A helical minibinder against a cellobiose-specific IIA component

The surface covered by the binder was a stretch of the target's first helix, with methionine, valine and glycines lying between acidic patches, together with a leucine and histidines from another helix. The target was the IIA component of a bacterial cellobiose-specific phosphotransferase system.

Target sequence: MTEEKYEEMVMGLVGFAGEGRSLALEALKCLRTNDFKQADELLNQARQALLEAHHIQTDLIQAEINGEAMPTTLLMIHAQDHLMIAMLACDLIEEMIAIRKTNP

Starting binder sequence: SYRKTLRLAQKGFGEVLRIKEKGLYDPEVLQDFAIILKQRIIKAGVKDPEILSDLEELYELVMAANDDTVKDAVDEFLEFLEKLIAWLEEEIAN

The predicted pose of the binder on its target:
Amino acid sequence: MTEEKYEEMVMGLVGFAGEGRSLALEALKCLRTNDFKQADELLNQARQALLEAHHIQTDLIQAEINGEAMPTTLLMIHAQDHLMIAMLACDLIEEMIAIRKTNP
Amino acid sequence: SYRKTLRLAQKGFGEVLRIKEKGLYDPEVLQDFAIILKQRIIKAGVKDPEILSDLEELYELVMAANDDTVKDAVDEFLEFLEKLIAWLEEEIAN
Repeated sequence: MTEEKYEEMVMGLVGFAGEGRSLALEALKCLRTNDFKQADELLNQARQALLEAHHIQTDLIQAEINGEAMPTTLLMIHAQDHLMIAMLACDLIEEMIAIRKTNP
Repeated sequence: SYRKTLRLAQKGFGEVLRIKEKGLYDPEVLQDFAIILKQRIIKAGVKDPEILSDLEELYELVMAANDDTVKDAVDEFLEFLEKLIAWLEEEIAN
């Protein structure tokens, strides 16, 4: 894997993970007005963005297994942190939506 | 190389444009993009004074961005990337 391809993959990972996080937070805000339909739609969009980020992560892992990985950098670790935080946010917000639906 | 820098600039333009189109303004994401782009431009050996001056101004704006200023930073980022891409395309063609 070239350094330039690695940089592109990191940029994509940060971008999609950030998108997922932002959408999940917007979904949570919809509970302020009990707009559960919009909350569920935004959360679904968040998970679609995180799927794209996950595909990039999977490609990086496959490159490492194939002996083609670049050295791990703090920038890559930072990008992984974005993904992990966004995934947790989606899981927590999904549960918050479910709880609110049963306890309006 | 300039061709590799062009590819990253095009990727960055697409990513920043997507932020604007979706209205999902996240200063930290923009800051990460600026860090990656600045390092690639420097590694490519770009010496054009106007490009480097514009890059420094953009970098300072983006690194200081917050919820109140991030929309302006996105617009400036897109403007810079258009200029950079055009400059790189001309340099590669010659």

The 94-residue binder met this surface with its first two helices and their connecting loop. Each variant was made from the reference, the most favorable design up to that point. All structures, and every gain, loss or lack of change, were computed rather than measured.

Replacing the binder's aspartate 32 with tryptophan was predicted to diminish binding. The aspartate had rested against the target's Val14 and hydrogen-bonded to His78 and His82. Tryptophan kept the His78 bond and reached Leu75 but lost Val14 and His82. Binder Phe33 also left Val14, suggesting that the bulky ring disturbed local packing.

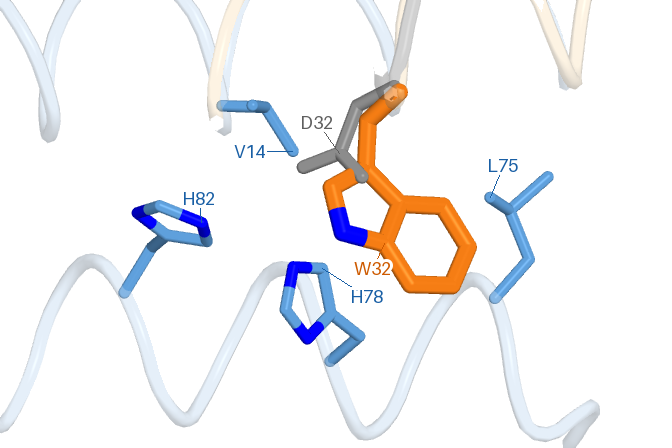
Aspartate 32 to tryptophan near target Val14, Leu75, His78 and His82, with the old side chain gray, the new one orange and target residues blue. In every panel, a dashed line is a polar contact in that particular model; the text goes by what most predictions agree on, which may be fewer bonds.

When lysine 11 and glutamate 15 both became histidine and arginine 18 became isoleucine, predicted affinity decreased. The histidines kept contact with the target's Met11 and added Glu8 and Phe16, respectively. Isoleucine could not preserve the arginine's salt bridge to target Glu19, a plausible cost, though not one tested separately.

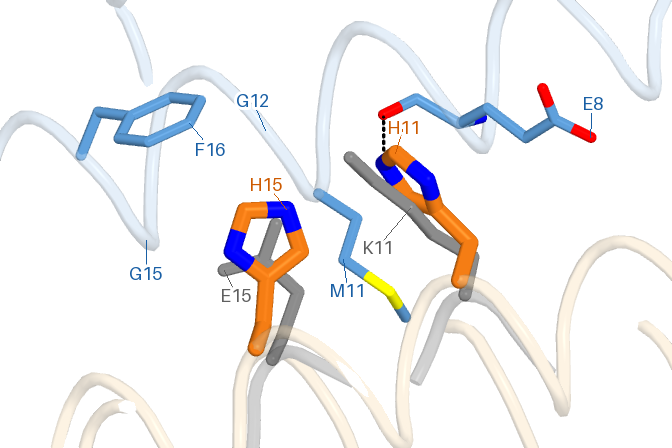
Lysine 11 and glutamate 15 to histidine, with target Glu8, Met11 and Phe16.

The next variant combined lysine 4 to glutamate, lysine 22 to leucine and arginine 40 to isoleucine, and the modelled interface deteriorated sharply. Salt bridges vanished from position 22 to the target's Glu19 and from position 40 to Glu3 and Glu7, while the new glutamate lay against target Glu4. Stripping positive charge from opposite an acidic surface probably contributed.

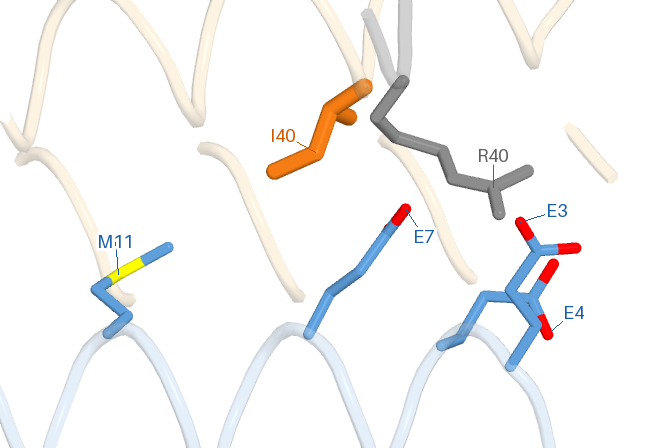
Arginine 40 to isoleucine, with target Glu3, Glu4, Glu7 and Met11.

Lysine 22 to histidine alone had a strongly negative predicted effect. The lysine had lain along the target's Glu19 and formed a salt bridge with it. Histidine, shorter and mostly uncharged, only grazed that residue, so both reach and charge may have mattered.

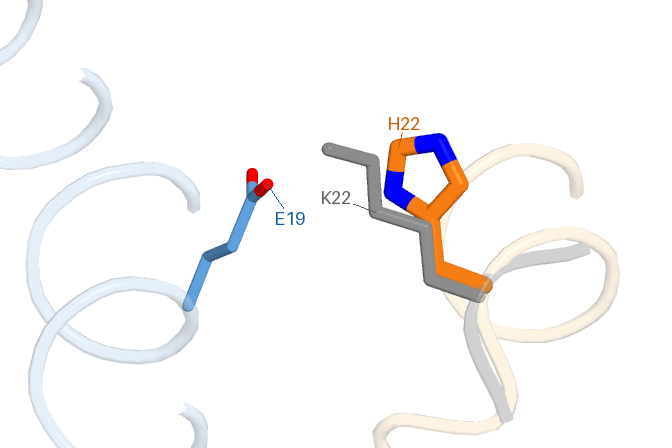
Lysine 22 to histidine beside target Glu19.

Glutamate 15 to tryptophan was predicted to boost binding greatly. Glutamate had touched only the target's Met11, whereas the indole spread over Met11, Gly12, Gly15 and Phe16, the last of which binder Arg18 gave up. Glycines leave a helix's backbone exposed, and a broad, flat ring probably suited the resulting hollow. This variant became the reference.

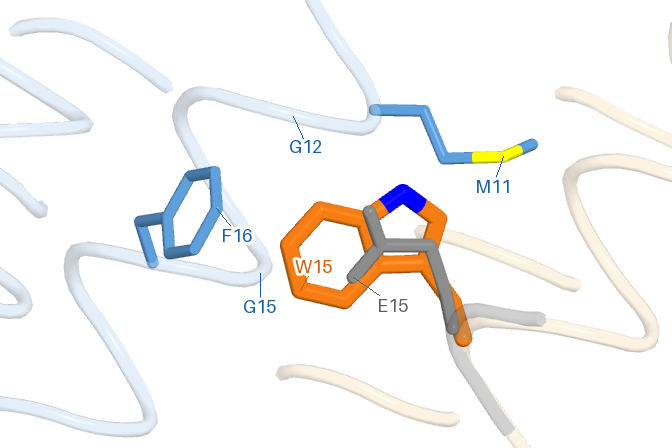
Glutamate 15 to tryptophan, with target Met11, Gly12, Gly15 and Phe16.

With arginine 7 changed to leucine, tryptophan 15 to serine and phenylalanine 33 to leucine, the design was expected to be a much weaker binder. Position 7 lost its salt bridge to the target's Glu4, serine scarcely reached Met11, and Leu33 kept Met11 but not Val14 or Gly15. The smaller side chains presumably left the central patch poorly covered.

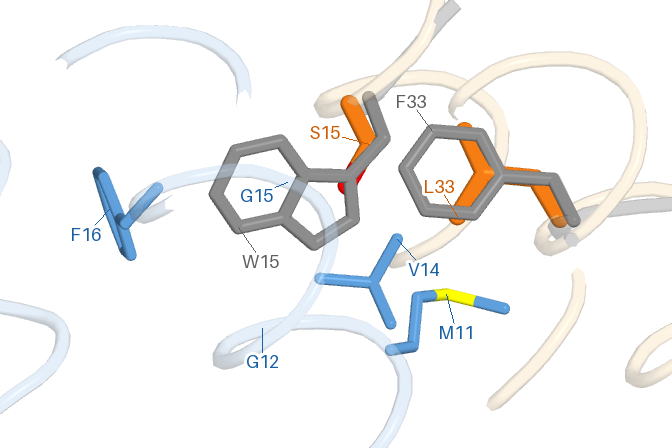
Tryptophan 15 to serine and phenylalanine 33 to leucine, with target Met11, Val14, Gly15 and Phe16.

Predicted affinity decreased steeply for lysine 4 to leucine, lysine 22 to tyrosine and leucine 24 to tryptophan. Positions 4 and 22 still touched the target's Glu4 and Glu19, but without positive charge, and binder Arg7 lost its bridge to Glu4. Trp24 gave up target Leu23, kept Ser22 and reached Gly15, Gly18 and Glu19. Its wider contact evidently did not ensure a better fit.

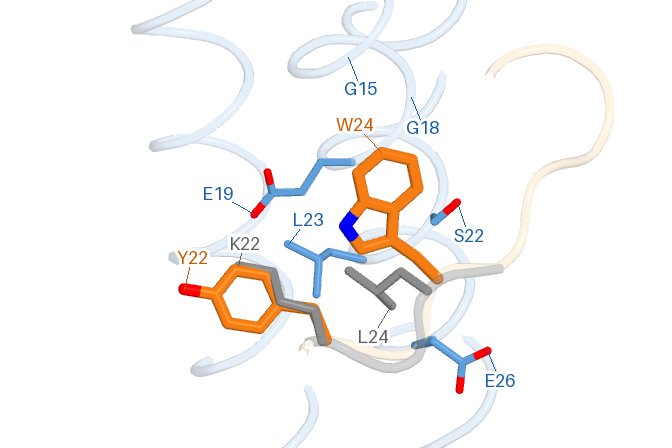
Leucine 24 to tryptophan and lysine 22 to tyrosine, with target Gly18, Glu19, Ser22 and Leu23.

Leucine 55 to phenylalanine left predicted binding essentially unchanged. Neither residue, on the binder's third helix, made lasting contact with the target. Despite some shifts in contacts elsewhere, the replacement was not retained.

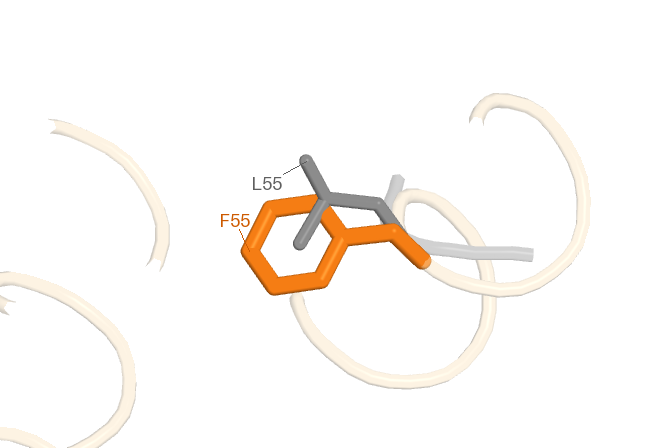
Leucine 55 to phenylalanine, with no target residue close enough to draw.

The modelled interface deteriorated markedly with leucine 8 to tyrosine, aspartate 32 to glutamate and lysine 43 to phenylalanine. Tyrosine kept the target's Met11 but lost Glu7 and Glu8. Glu32 still touched His82 but no longer hydrogen-bonded to it, and Phe43 lost contact altogether, including the salt bridge to target Glu3. Any of these losses could have contributed.

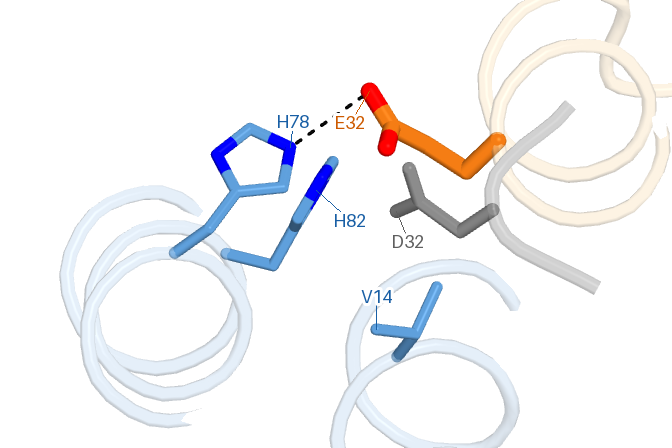
Aspartate 32 to glutamate, with target Val14, His78 and His82.

For leucine 17 to lysine, the predicted effect was neutral. Although on the first helix, neither side chain engaged the target steadily, so the added charge apparently found no partner. The reference stood.

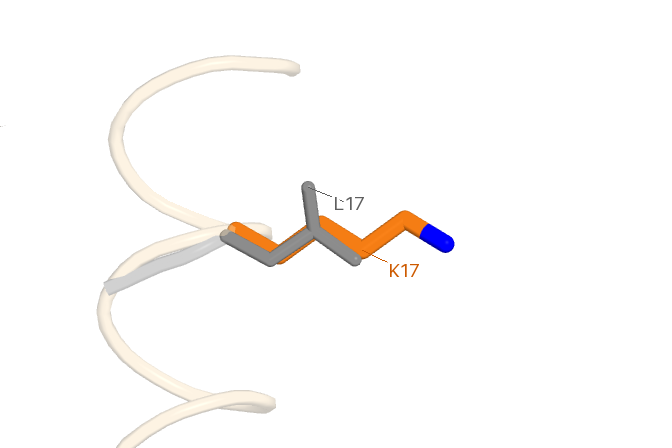
Leucine 17 to lysine, with no target residue near enough to show.

Together, tryptophan 15 to tyrosine, aspartate 32 to isoleucine and arginine 40 to glutamate were predicted to diminish binding substantially. The smaller ring missed the target's Gly15, and isoleucine traded the hydrogen bonds to the histidines for contact with Leu75. Glu40 replaced salt bridges to target Glu3 and Glu7 with a negative charge near Glu7, a likely source of repulsion.

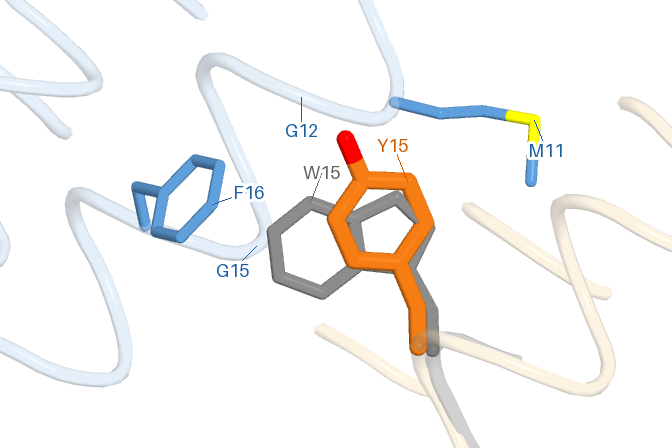
Tryptophan 15 to tyrosine, with target Met11, Gly12, Gly15 and Phe16.

Leucine 24 to methionine, phenylalanine 33 to glutamate and arginine 40 to histidine gave what was expected to be a far weaker binder. Methionine extended the loop's contacts to the target's Glu26. However, Glu33 lost Val14 and Gly15 while placing a charge against nonpolar Met11, and His40 offered only a hydrogen-bonded contact with Glu7 in place of the arginine's salt bridges. These changes probably outweighed any gain at the loop.

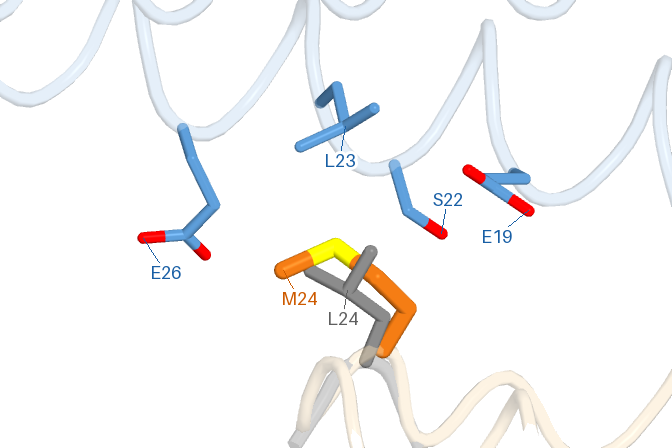
Leucine 24 to methionine, with target Ser22, Leu23 and Glu26.

With lysine 4 to isoleucine, isoleucine 36 to methionine and leucine 55 to phenylalanine, predicted affinity increased. Ile4 stayed against the target's Glu4, while the longer, flexible Met36 added Val10 to its contacts with Met11 and Leu75. Binder Lys11 also gained a salt bridge to target Glu8. Phe55 remained away from the target and had been neutral alone, so the other replacements were likelier contributors, though neither was isolated. All three entered the new reference.

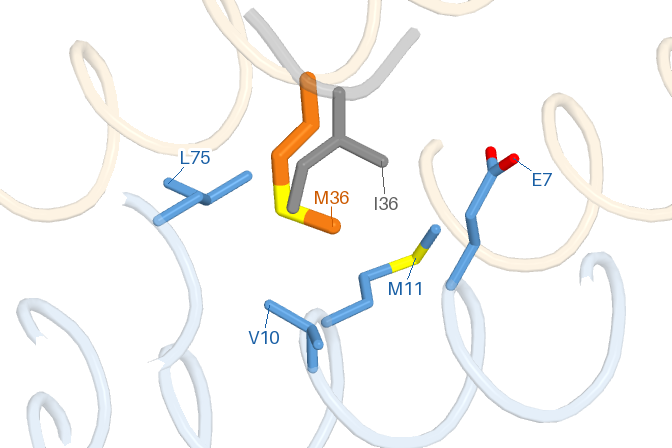
Isoleucine 36 to methionine, with target Val10, Met11 and Leu75.

The predicted effect of phenylalanine 33 to glutamine was negative. The ring had covered the target's Met11 and Val14, whereas glutamine only brushed Met11 and Gly15. Binder Met36 picked up Val14, but a polar amide seemed a poor substitute on this hydrophobic patch.

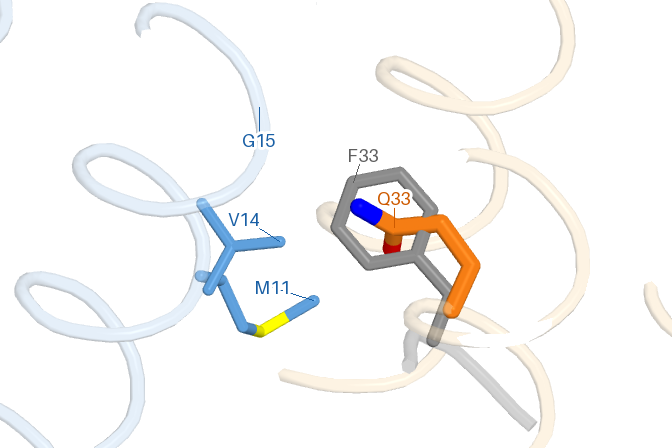
Phenylalanine 33 to glutamine, with target Met11, Val14 and Gly15.

Tryptophan 15 to isoleucine caused a large decrease in predicted affinity. Isoleucine kept the target's Met11 but lost Gly12, Gly15 and Phe16. Hydrophobicity alone thus appeared insufficient without the indole's breadth.

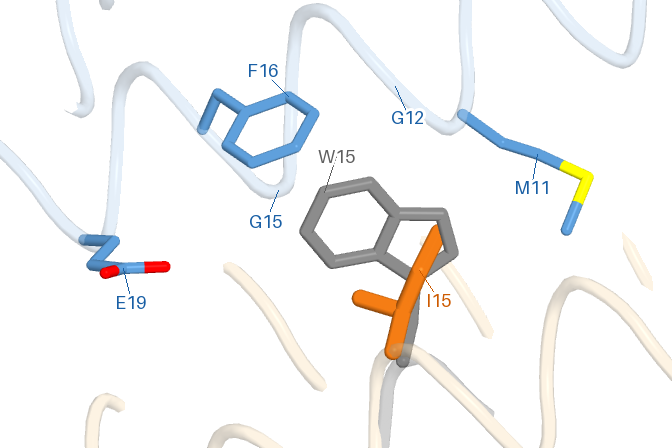
Tryptophan 15 to isoleucine, with target Met11, Gly12, Gly15 and Phe16.

Changing aspartate 32 to methionine made no appreciable difference to predicted binding. The hydrogen bonds to the target's His78 and His82 disappeared, but methionine kept touching Val14 and His78 and added Leu75 and Ala79. Its flexible chain may have compensated through nonpolar contact in a way the rigid tryptophan could not. Aspartate was retained.

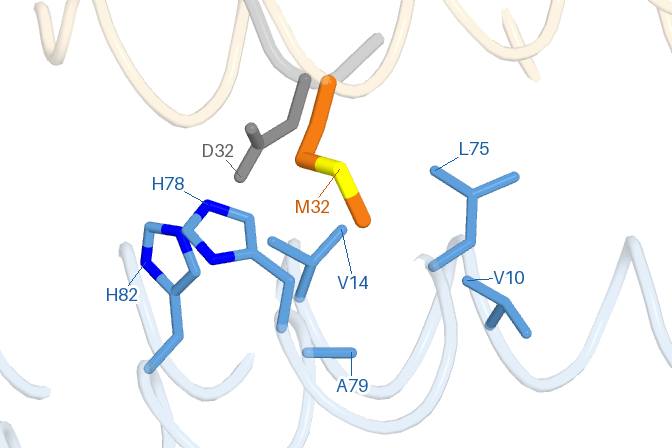
Aspartate 32 to methionine, with target Val14, Leu75, His78, Ala79 and His82.

The best design overall therefore differed from the start by Ile4, Trp15, Met36 and Phe55. It was expected to be a much stronger binder, and its interface was modelled with confidence.

Final binder sequence: SYRITLRLAQKGFGWVLRIKEKGLYDPEVLQDFAIMLKQRIIKAGVKDPEILSDFEELYELVMAANDDTVKDAVDEFLEFLEKLIAWLEEEIAN

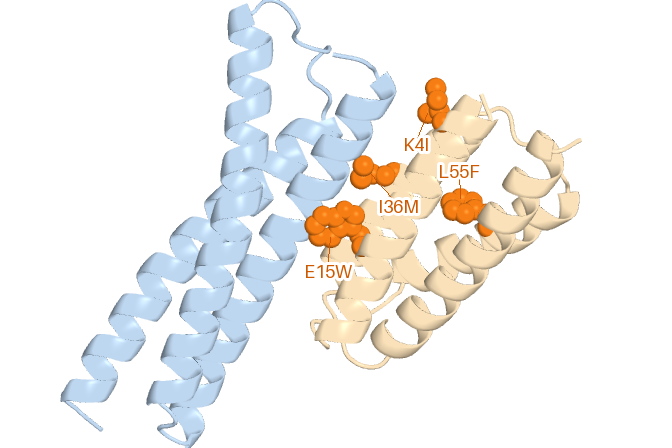
The final complex, with the target pale blue, the binder pale orange and side chains that differ from the start as orange spheres.

The predictions favored a nonpolar center flanked by positive charge. The clearest preference was for tryptophan at binder position 15, spanning the target's Met11, Gly12, Gly15 and Phe16. Phenylalanine at 33 suited target Met11 and Val14, and methionine at 36 appeared to suit Val10, Met11 and Leu75, although it was tested only in combination. Position 32 accepted either a hydrogen-bonding aspartate or a flexible methionine beside target His78.

Around this center, the predictions favored binder Lys22 opposite target Glu19. Evidence from combined replacements also supported keeping binder Arg7, Arg18, Arg40 and Lys43 facing the target's glutamates. The changes to avoid were smaller side chains at 15, polar ones at 33, tryptophan at 32, and neutral or acidic substitutes at those basic positions, while the single replacements away from the interface offered no predicted gain.